The target is a bacterial ester cyclase.

Target sequence: MTRHVTILLCALGWLSGCATMSPVERAAAEEARNKQRVQQLTEELYNLRKLDRIPEFIAEDFVDRSQGAPLNAVGPAFIRQQAEASFQRFPELKFDVLHLVADGDLVLVHWKATGPDPQHVDDAGEPRPLLLQGHSLYRLRDGKVVESWDITDRLSPLLQRGYKVVPPTL

Starting nanobody (VHH), numbered sequentially along the chain, as is the target: QVQLVESGGGLVQSGDSLRLSCTASGRGFRLYIMGWYRQAPGKRRELVADILSSGEAVYADSVKGRFTISRDNTKDTVYLQMNSLKPEDTAVYYCNAEPMYNFALYWGKGTQVTVSS

Predicted starting complex, target first:
């Protein structure tokens, strides 16, 4: 038996042993790649704001499935439009990935975004810090996002703005 | 994407009233927090008031009791009724839409309000 030769030939793709990775092992490798892609997406598009790279991360047939998304929330053009509007609202937000969980072609991201809030200033006129948190569920195909479901804590910014939570009037 | 068109600005005297209107084009008006901001020359843009689709509103302290924001979800329109106007209310007033499903903001081009003493 030429075990070290098998390892070498497997690395060069000469033995079917490399092609016999179990279904579980292939799924885990795909999940790890998908998590890495989502990490890269967050850094490149939202932190480094390299919006010309959107087509590298977002599929042409992408759909935003979030509750309240507009009916035409499709493709890389939609993502560019949303990112540009968000950057105008929050010029200096930094996104951190807190947790990543993958299951098959799905990746769930627990993220936070921090930075100055231009709508709320201190007594000196300086923007107060804002903390936003949320979860984004992505489905990937060939390293690109094809669907997303996003939930963001919208209540905390509203409370900071002065809104109150009250029971309905019966 | 939504487009916002303001109207109703003008030159008035102290103590007068004006009503601003802002009509949104595009779908999903009920999913927006609608608002009015203002910017005087040399000053930062500041919130005047905003309003949820439910009708619940928040006001800047400087305008409470004088200004009323309202919306008509069937006409995709938000209003600002400005009473007891003062010279310090002089500014360009901007309509704003904030979607509930993300943090994007959409702005109108603004309408000038000038209050003479």
């Amino acid at each position: 038996m030429t075990r070290h030769v098998t390892i070498l030939l497997c690395a060069l793709g000469w033995l079917s042993g490399c092609a016999t990775m179990s279904p579980v092992e292939r799924a885990a490798a795909e999940e790890a790649r998908n998590k890495q892609r989502v990490q890269q997406l967050t850094e490149e598009l939202y932190n480094l704001r390299k919006l010309d790279r959107i087509p590298e991360f977002i599929a042409e047939d992408f759909v935003d499935r979030s509750q309240g998304a507009p009916l035409n929330a499709v493709g890389p053009a939609f993502i560019r439009q949303q990112a540009e509007a968000s950057f105008q609202r929050f010029p200096e937000l930094k996104f951190d990935v807190l947790h990543l969980v993958a299951d098959g072609d799905l990746v769930l991201v627990h993220w936070k975004a921090t930075g100055p809030d231009p709508q709320h200033v201190d007594d000196a006129g300086e923007p107060r810090p804002l903390l936003l948190q949320g979860h984004s569920l992505y489905r990937l195909r060939d390293g690109k996002v094809v669907e997303s479901w996003d939930i963001t804590d919208r209540l905390s910014p509203l409370l900071q703005r002065g809104y109150k939570v009250v029971p309905p009037t019966l | 994407q939504v487009q916002l068109v303001e109207s109703g600005g003008g030159l008035v005297q102290s103590g007068d009233s004006l009503r601003l209107s802002c009509t949104a084009s595009g779908r999903g008006f009920r999913l927006y927090i609608m608002g009015w901001y203002r910017q005087a020359p040399g000053k930062r843009r500041e919130l005047v008031a905003d309003i949820l689709s439910s009708g619940e509103a928040v006001y800047a302290d400087s305008v409470k009791g004088r200004f009323t924001i309202s919306r008509d979800n069937t006409k995709d329109t938000v209003y600002l009724q400005m009473n007891s106007l003062k010279p310090e209310d002089t500014a360009v007033y901007y309509c704003n839409a904030e979607p509930m499903y993300n943090f994007a903001l959409y702005w109108g081009k603004g309408t000038q309000v000038t209050v003479s003493s």

Every structure and binding effect described here comes from computation, and however believable, none has been measured.

## Trial 1: Position 52

The binder's CDR2 receives L52→S, and the predicted effect is negative. Leucine rests against Y163, in a target loop, whereas the serine variant cannot be placed reliably. A small polar side chain probably offers that aromatic ring too little nonpolar surface. The starting design remains the incumbent, the best design so far.

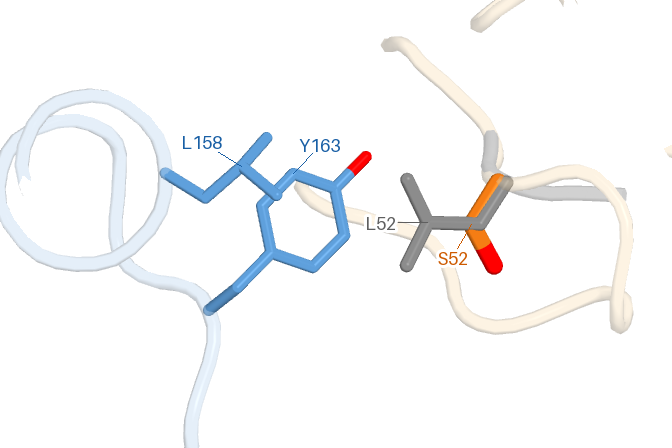
L52→S beside target L158 and Y163, with the variant laid onto the earlier pose, the old side chain gray, the new one orange and target residues blue. Each close-up shows one of several predicted models, with close polar atoms joined by dashes; only those that persist from model to model count as bonds in the text.

## Trial 2: Positions 50 and 101

With D50→E in CDR2 and Y101→F in CDR3, computed binding goes down sharply. In the incumbent, D50 forms a salt bridge with target R161 and hydrogen-bonds to target Y163, while Y101 touches target P70. The variant has no dependable pose, and this trial cannot separate the longer acid from the missing hydroxyl. Both mutations are dropped.

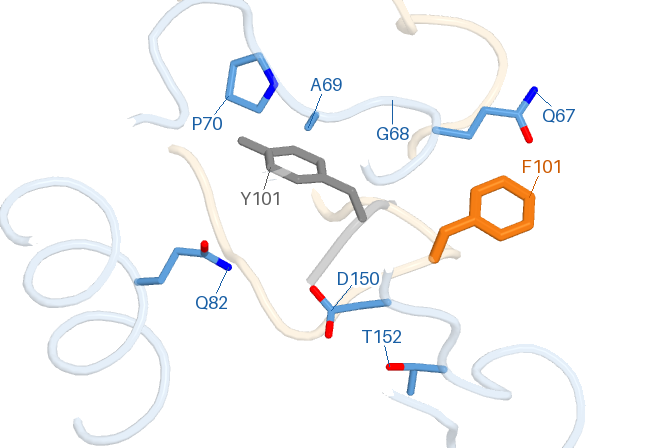
Y101→F among target residues including Q67, G68, P70 and T152.

## Trial 3: Position 103

F103→G, in CDR3, is predicted to be severely damaging. The phenyl ring lies among target F90, L132, T152 and R154, and without it the binding mode is uncertain. Glycine presumably leaves that space empty and may also loosen the loop. F103 stays.

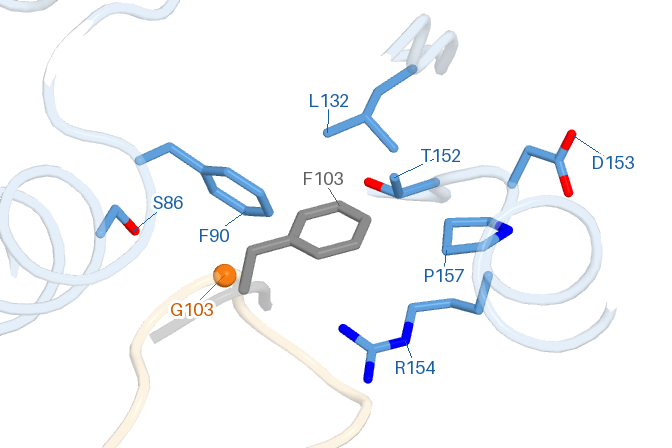
F103→G near target F90, L132, T152 and R154, with the variant laid onto the earlier pose.

## Trial 4: Position 104

For A104→Y, in CDR3, the predicted effect is positive. Alanine touches target A85. In a shifted pose, tyrosine hydrogen-bonds to target D64 and S66 and lies against G68, A69, P70, F78 and Q82. A ring with a polar tip appears to suit this mixed surface.

The shift also brings binder Q1 to target N72, I33 to L158 and Y37 to R89, at the cost of binder E98's salt bridge with target R161 and I51's backbone bond to Y163. This variant becomes the incumbent.

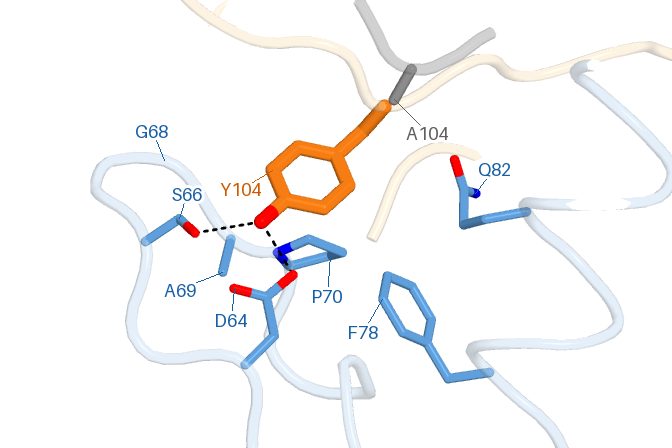
A104→Y with target D64, S66, P70, F78 and Q82, the old binder laid onto the new pose.

## Trial 5: Position 56

The CDR2 mutation E56→N is predicted to be tolerated, with essentially no change. Glutamate only grazes target K164, and asparagine finds no lasting partner, so the charge seems to contribute little in this pose. The incumbent keeps E56.

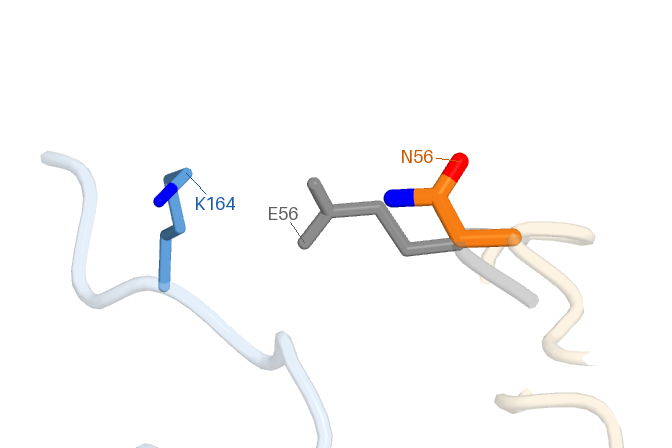
E56→N beside target K164.

## Trial 6: Position 50

When D50→E is made alone, computed binding stays about level. Glutamate preserves the salt bridge with target R161 and adds a hydrogen bond to Y163, although binder Q1 and R44 lose contacts elsewhere. Either acid evidently serves. This casts suspicion on Y101→F in trial 2, though the background has since changed. D50 is retained.

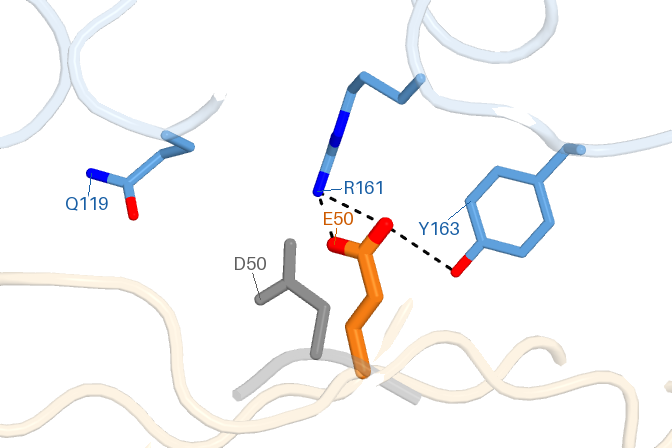
D50→E with target Q119, R161 and Y163.

## Trial 7: Position 104

Y104→F has a strongly negative predicted effect. The mutation removes only the hydroxyl, which hydrogen-bonds to target D64 and S66, yet no trustworthy pose remains. A ring at this position apparently needs a polar tip to satisfy those neighbors. The incumbent is unchanged.

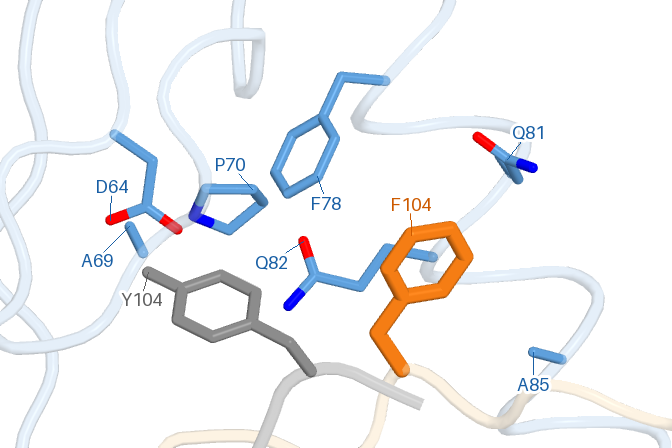
Y104→F near target D64, P70, F78 and Q82.

## Trial 8: Position 50

Computed binding goes down steeply with D50→I. The salt bridge to target R161 disappears, and isoleucine meets target Q119 instead. The binder shifts, bringing its Y37 and R45 to target A85 and Q88 while giving up contacts with N72 and L158. The acid probably helps hold the original orientation, and it is kept.

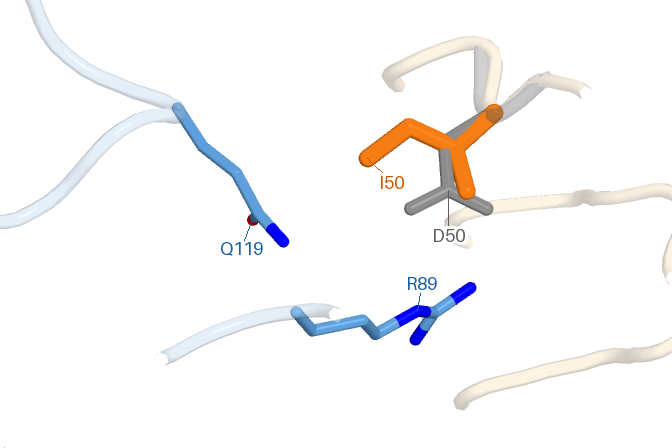
D50→I with target R89 and Q119, the old binder laid onto the new pose.

## Trial 9: Position 105

In CDR3, L105→R is predicted to be highly damaging. Leucine sits against the target helix at A85, S86 and R89, with its backbone hydrogen-bonded to Q82. The arginine variant's placement is unresolved, but a long cation beside target R89 would plausibly suffer both crowding and repulsion. It is discarded.

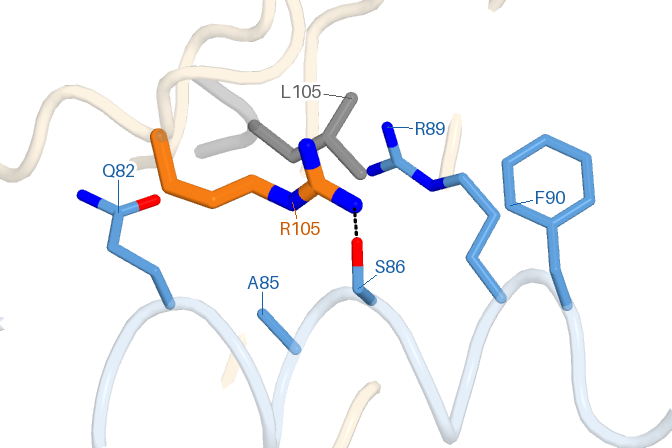
L105→R beside target Q82, A85, S86 and R89.

## Trial 10: Position 50

The predicted effect of D50→F is negative. Phenylalanine gives up the salt bridge with target R161 and leans on R89 and Q119, with much the same shift as isoleucine. Its broader face may explain the smaller penalty, but neither hydrophobe replaces the acid. The incumbent stands.

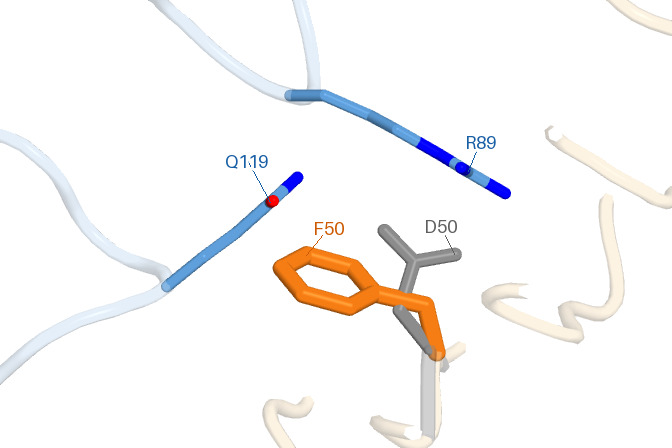
D50→F with target R89 and Q119, the old binder laid onto the new pose.

## Trial 11: Position 105

With L105→V, computed binding goes up markedly. Valine keeps leucine's contacts with target A85, S86 and R89 and the backbone bond to Q82, so the local partners do not explain the gain.

Elsewhere, binder E56 hydrogen-bonds to the backbone of target K164, the V58 backbone bonds to Y163, and E98 meets R89, while binder R44 and F103 lose some contacts. The shorter side chain may let the whole binder seat better. The variant, carrying Y104 and V105, is the new incumbent.

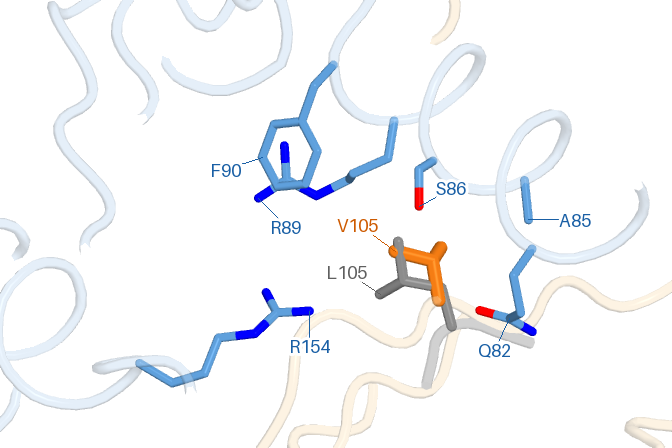
L105→V with target Q82, A85, S86 and R89.

## Trial 12: Position 98

E98→W, in CDR3, sends computed binding far down. In the incumbent, glutamate forms salt bridges with target R89 and R154. Tryptophan touches target F90 and R154 and bonds to R154 through its backbone, but cannot balance either charge. Hydrogen bonds from CDR2 to target Y163 and K164 also vanish, suggesting that the disturbance spreads. E98 stays.

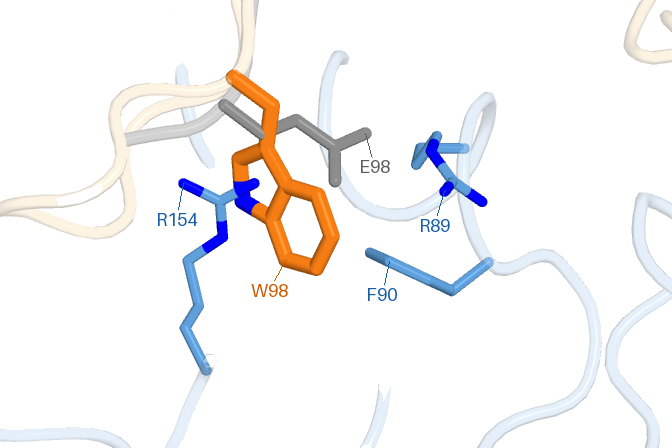
E98→W among target R89, F90 and R154.

## Trial 13: Positions 103 and 104

Together, F103→R and Y104→G are predicted to be advantageous. F103 lies among target F90, L93, F95 and L132, whereas arginine runs along the strand residues W111 and T152 and forms a salt bridge with D150. Glycine surrenders tyrosine's contacts around target D64, P70 and F78 but keeps the backbone bond to R154. Binder N102 gains a hydrogen bond to the backbone of target Q67, and Y106 reaches Q82.

The new charge pair may outweigh the lost rings, and glycine may help the loop adjust, but neither mutation is tested alone. Both enter the incumbent.

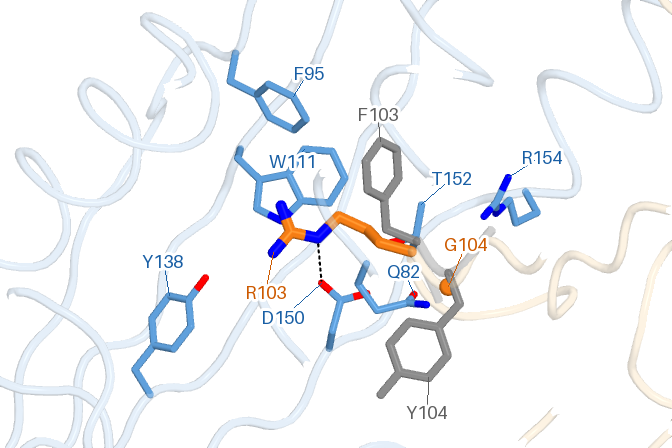
F103→R and Y104→G with target residues including W111, D150, T152 and R154.

## Trial 14: Positions 50 and 57

The CDR2 pair D50→R and A57→F has a strongly negative predicted effect. Arginine hydrogen-bonds to target Q119, but trades aspartate's salt bridge and bonds to Y163 for a positive charge close to target R89 and R161. Binder residue 57 merely brushes target Y163 in either form. Charge reversal is the likelier cause, given the other variants at position 50, though it is not isolated. Neither mutation is kept.

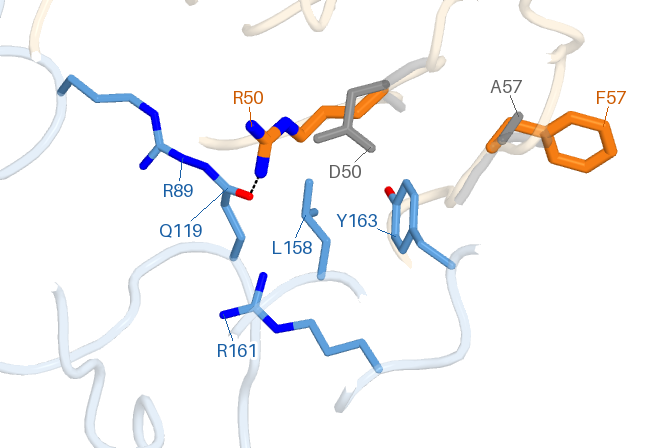
D50→R and A57→F near target R89, Q119, R161 and Y163.

## Trial 15: Positions 51 and 99

I51→L in CDR2 and P99→R in CDR3 are predicted to be very damaging in combination. The backbone bond from binder position 51 to target Y163 is lost, as are those from D50 and V58. Arginine touches target G68 but lacks proline's backbone bond to R154. Both original residues may serve mainly to shape their loops, and their shares of the loss are unknown. The incumbent is retained.

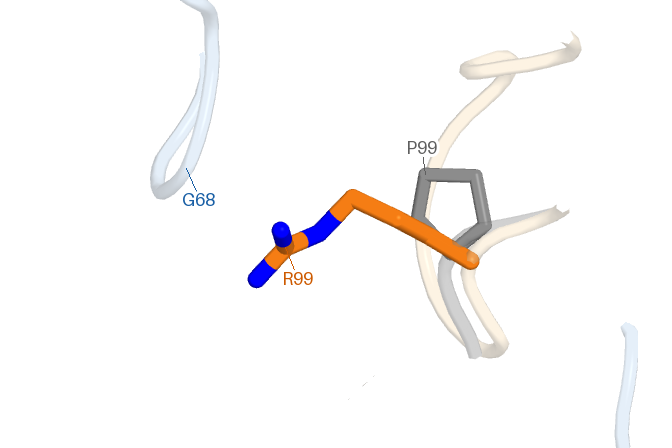
P99→R beside target G68.

## What the target asks of a binder

The best design comes from trial 13 and differs from the start by F103→R, A104→G and L105→V. Its modelled interface is confident, and its predicted binding is far better than the start's.

Final sequence: QVQLVESGGGLVQSGDSLRLSCTASGRGFRLYIMGWYRQAPGKRRELVADILSSGEAVYADSVKGRFTISRDNTKDTVYLQMNSLKPEDTAVYYCNAEPMYNRGVYWGKGTQVTVSS

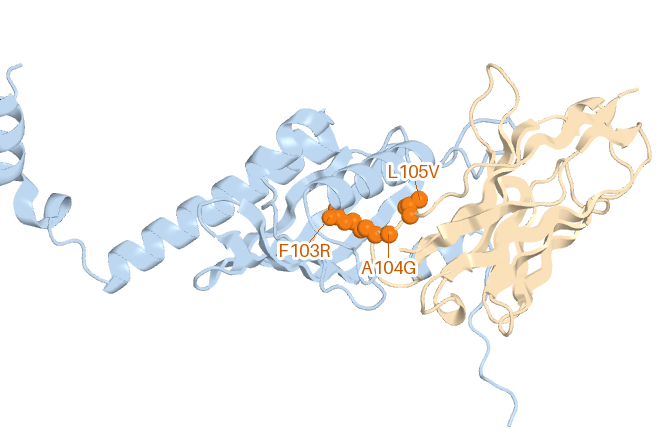
The final complex, with the target pale blue, the binder pale orange and the side chains that differ from the start as orange spheres.

The predictions favor acids facing the target's arginines: aspartate or glutamate at binder position 50 for R161, and glutamate at 98 for R89 and R154. They also favor a CDR2 that surrounds target Y163, with nonpolar surface from L52 and backbone bonds from residues 50, 51 and 58. The side chain at 56 appears less demanding.

In CDR3, they favor compact, nonpolar valine at 105 against the target helix, and a substantial side chain at 103. Phenylalanine there works with tyrosine at 104, but arginine reaching target D150, paired with glycine at 104, is predicted to do better.

The changes to avoid, on these predictions, are hydrophobes in place of either acid, positive charge near target R89, serine at 52, glycine at 103 and a ring without its hydroxyl at 104. Binder I51, P99 and Y101 are best preserved too, although the evidence for them comes only from paired mutations.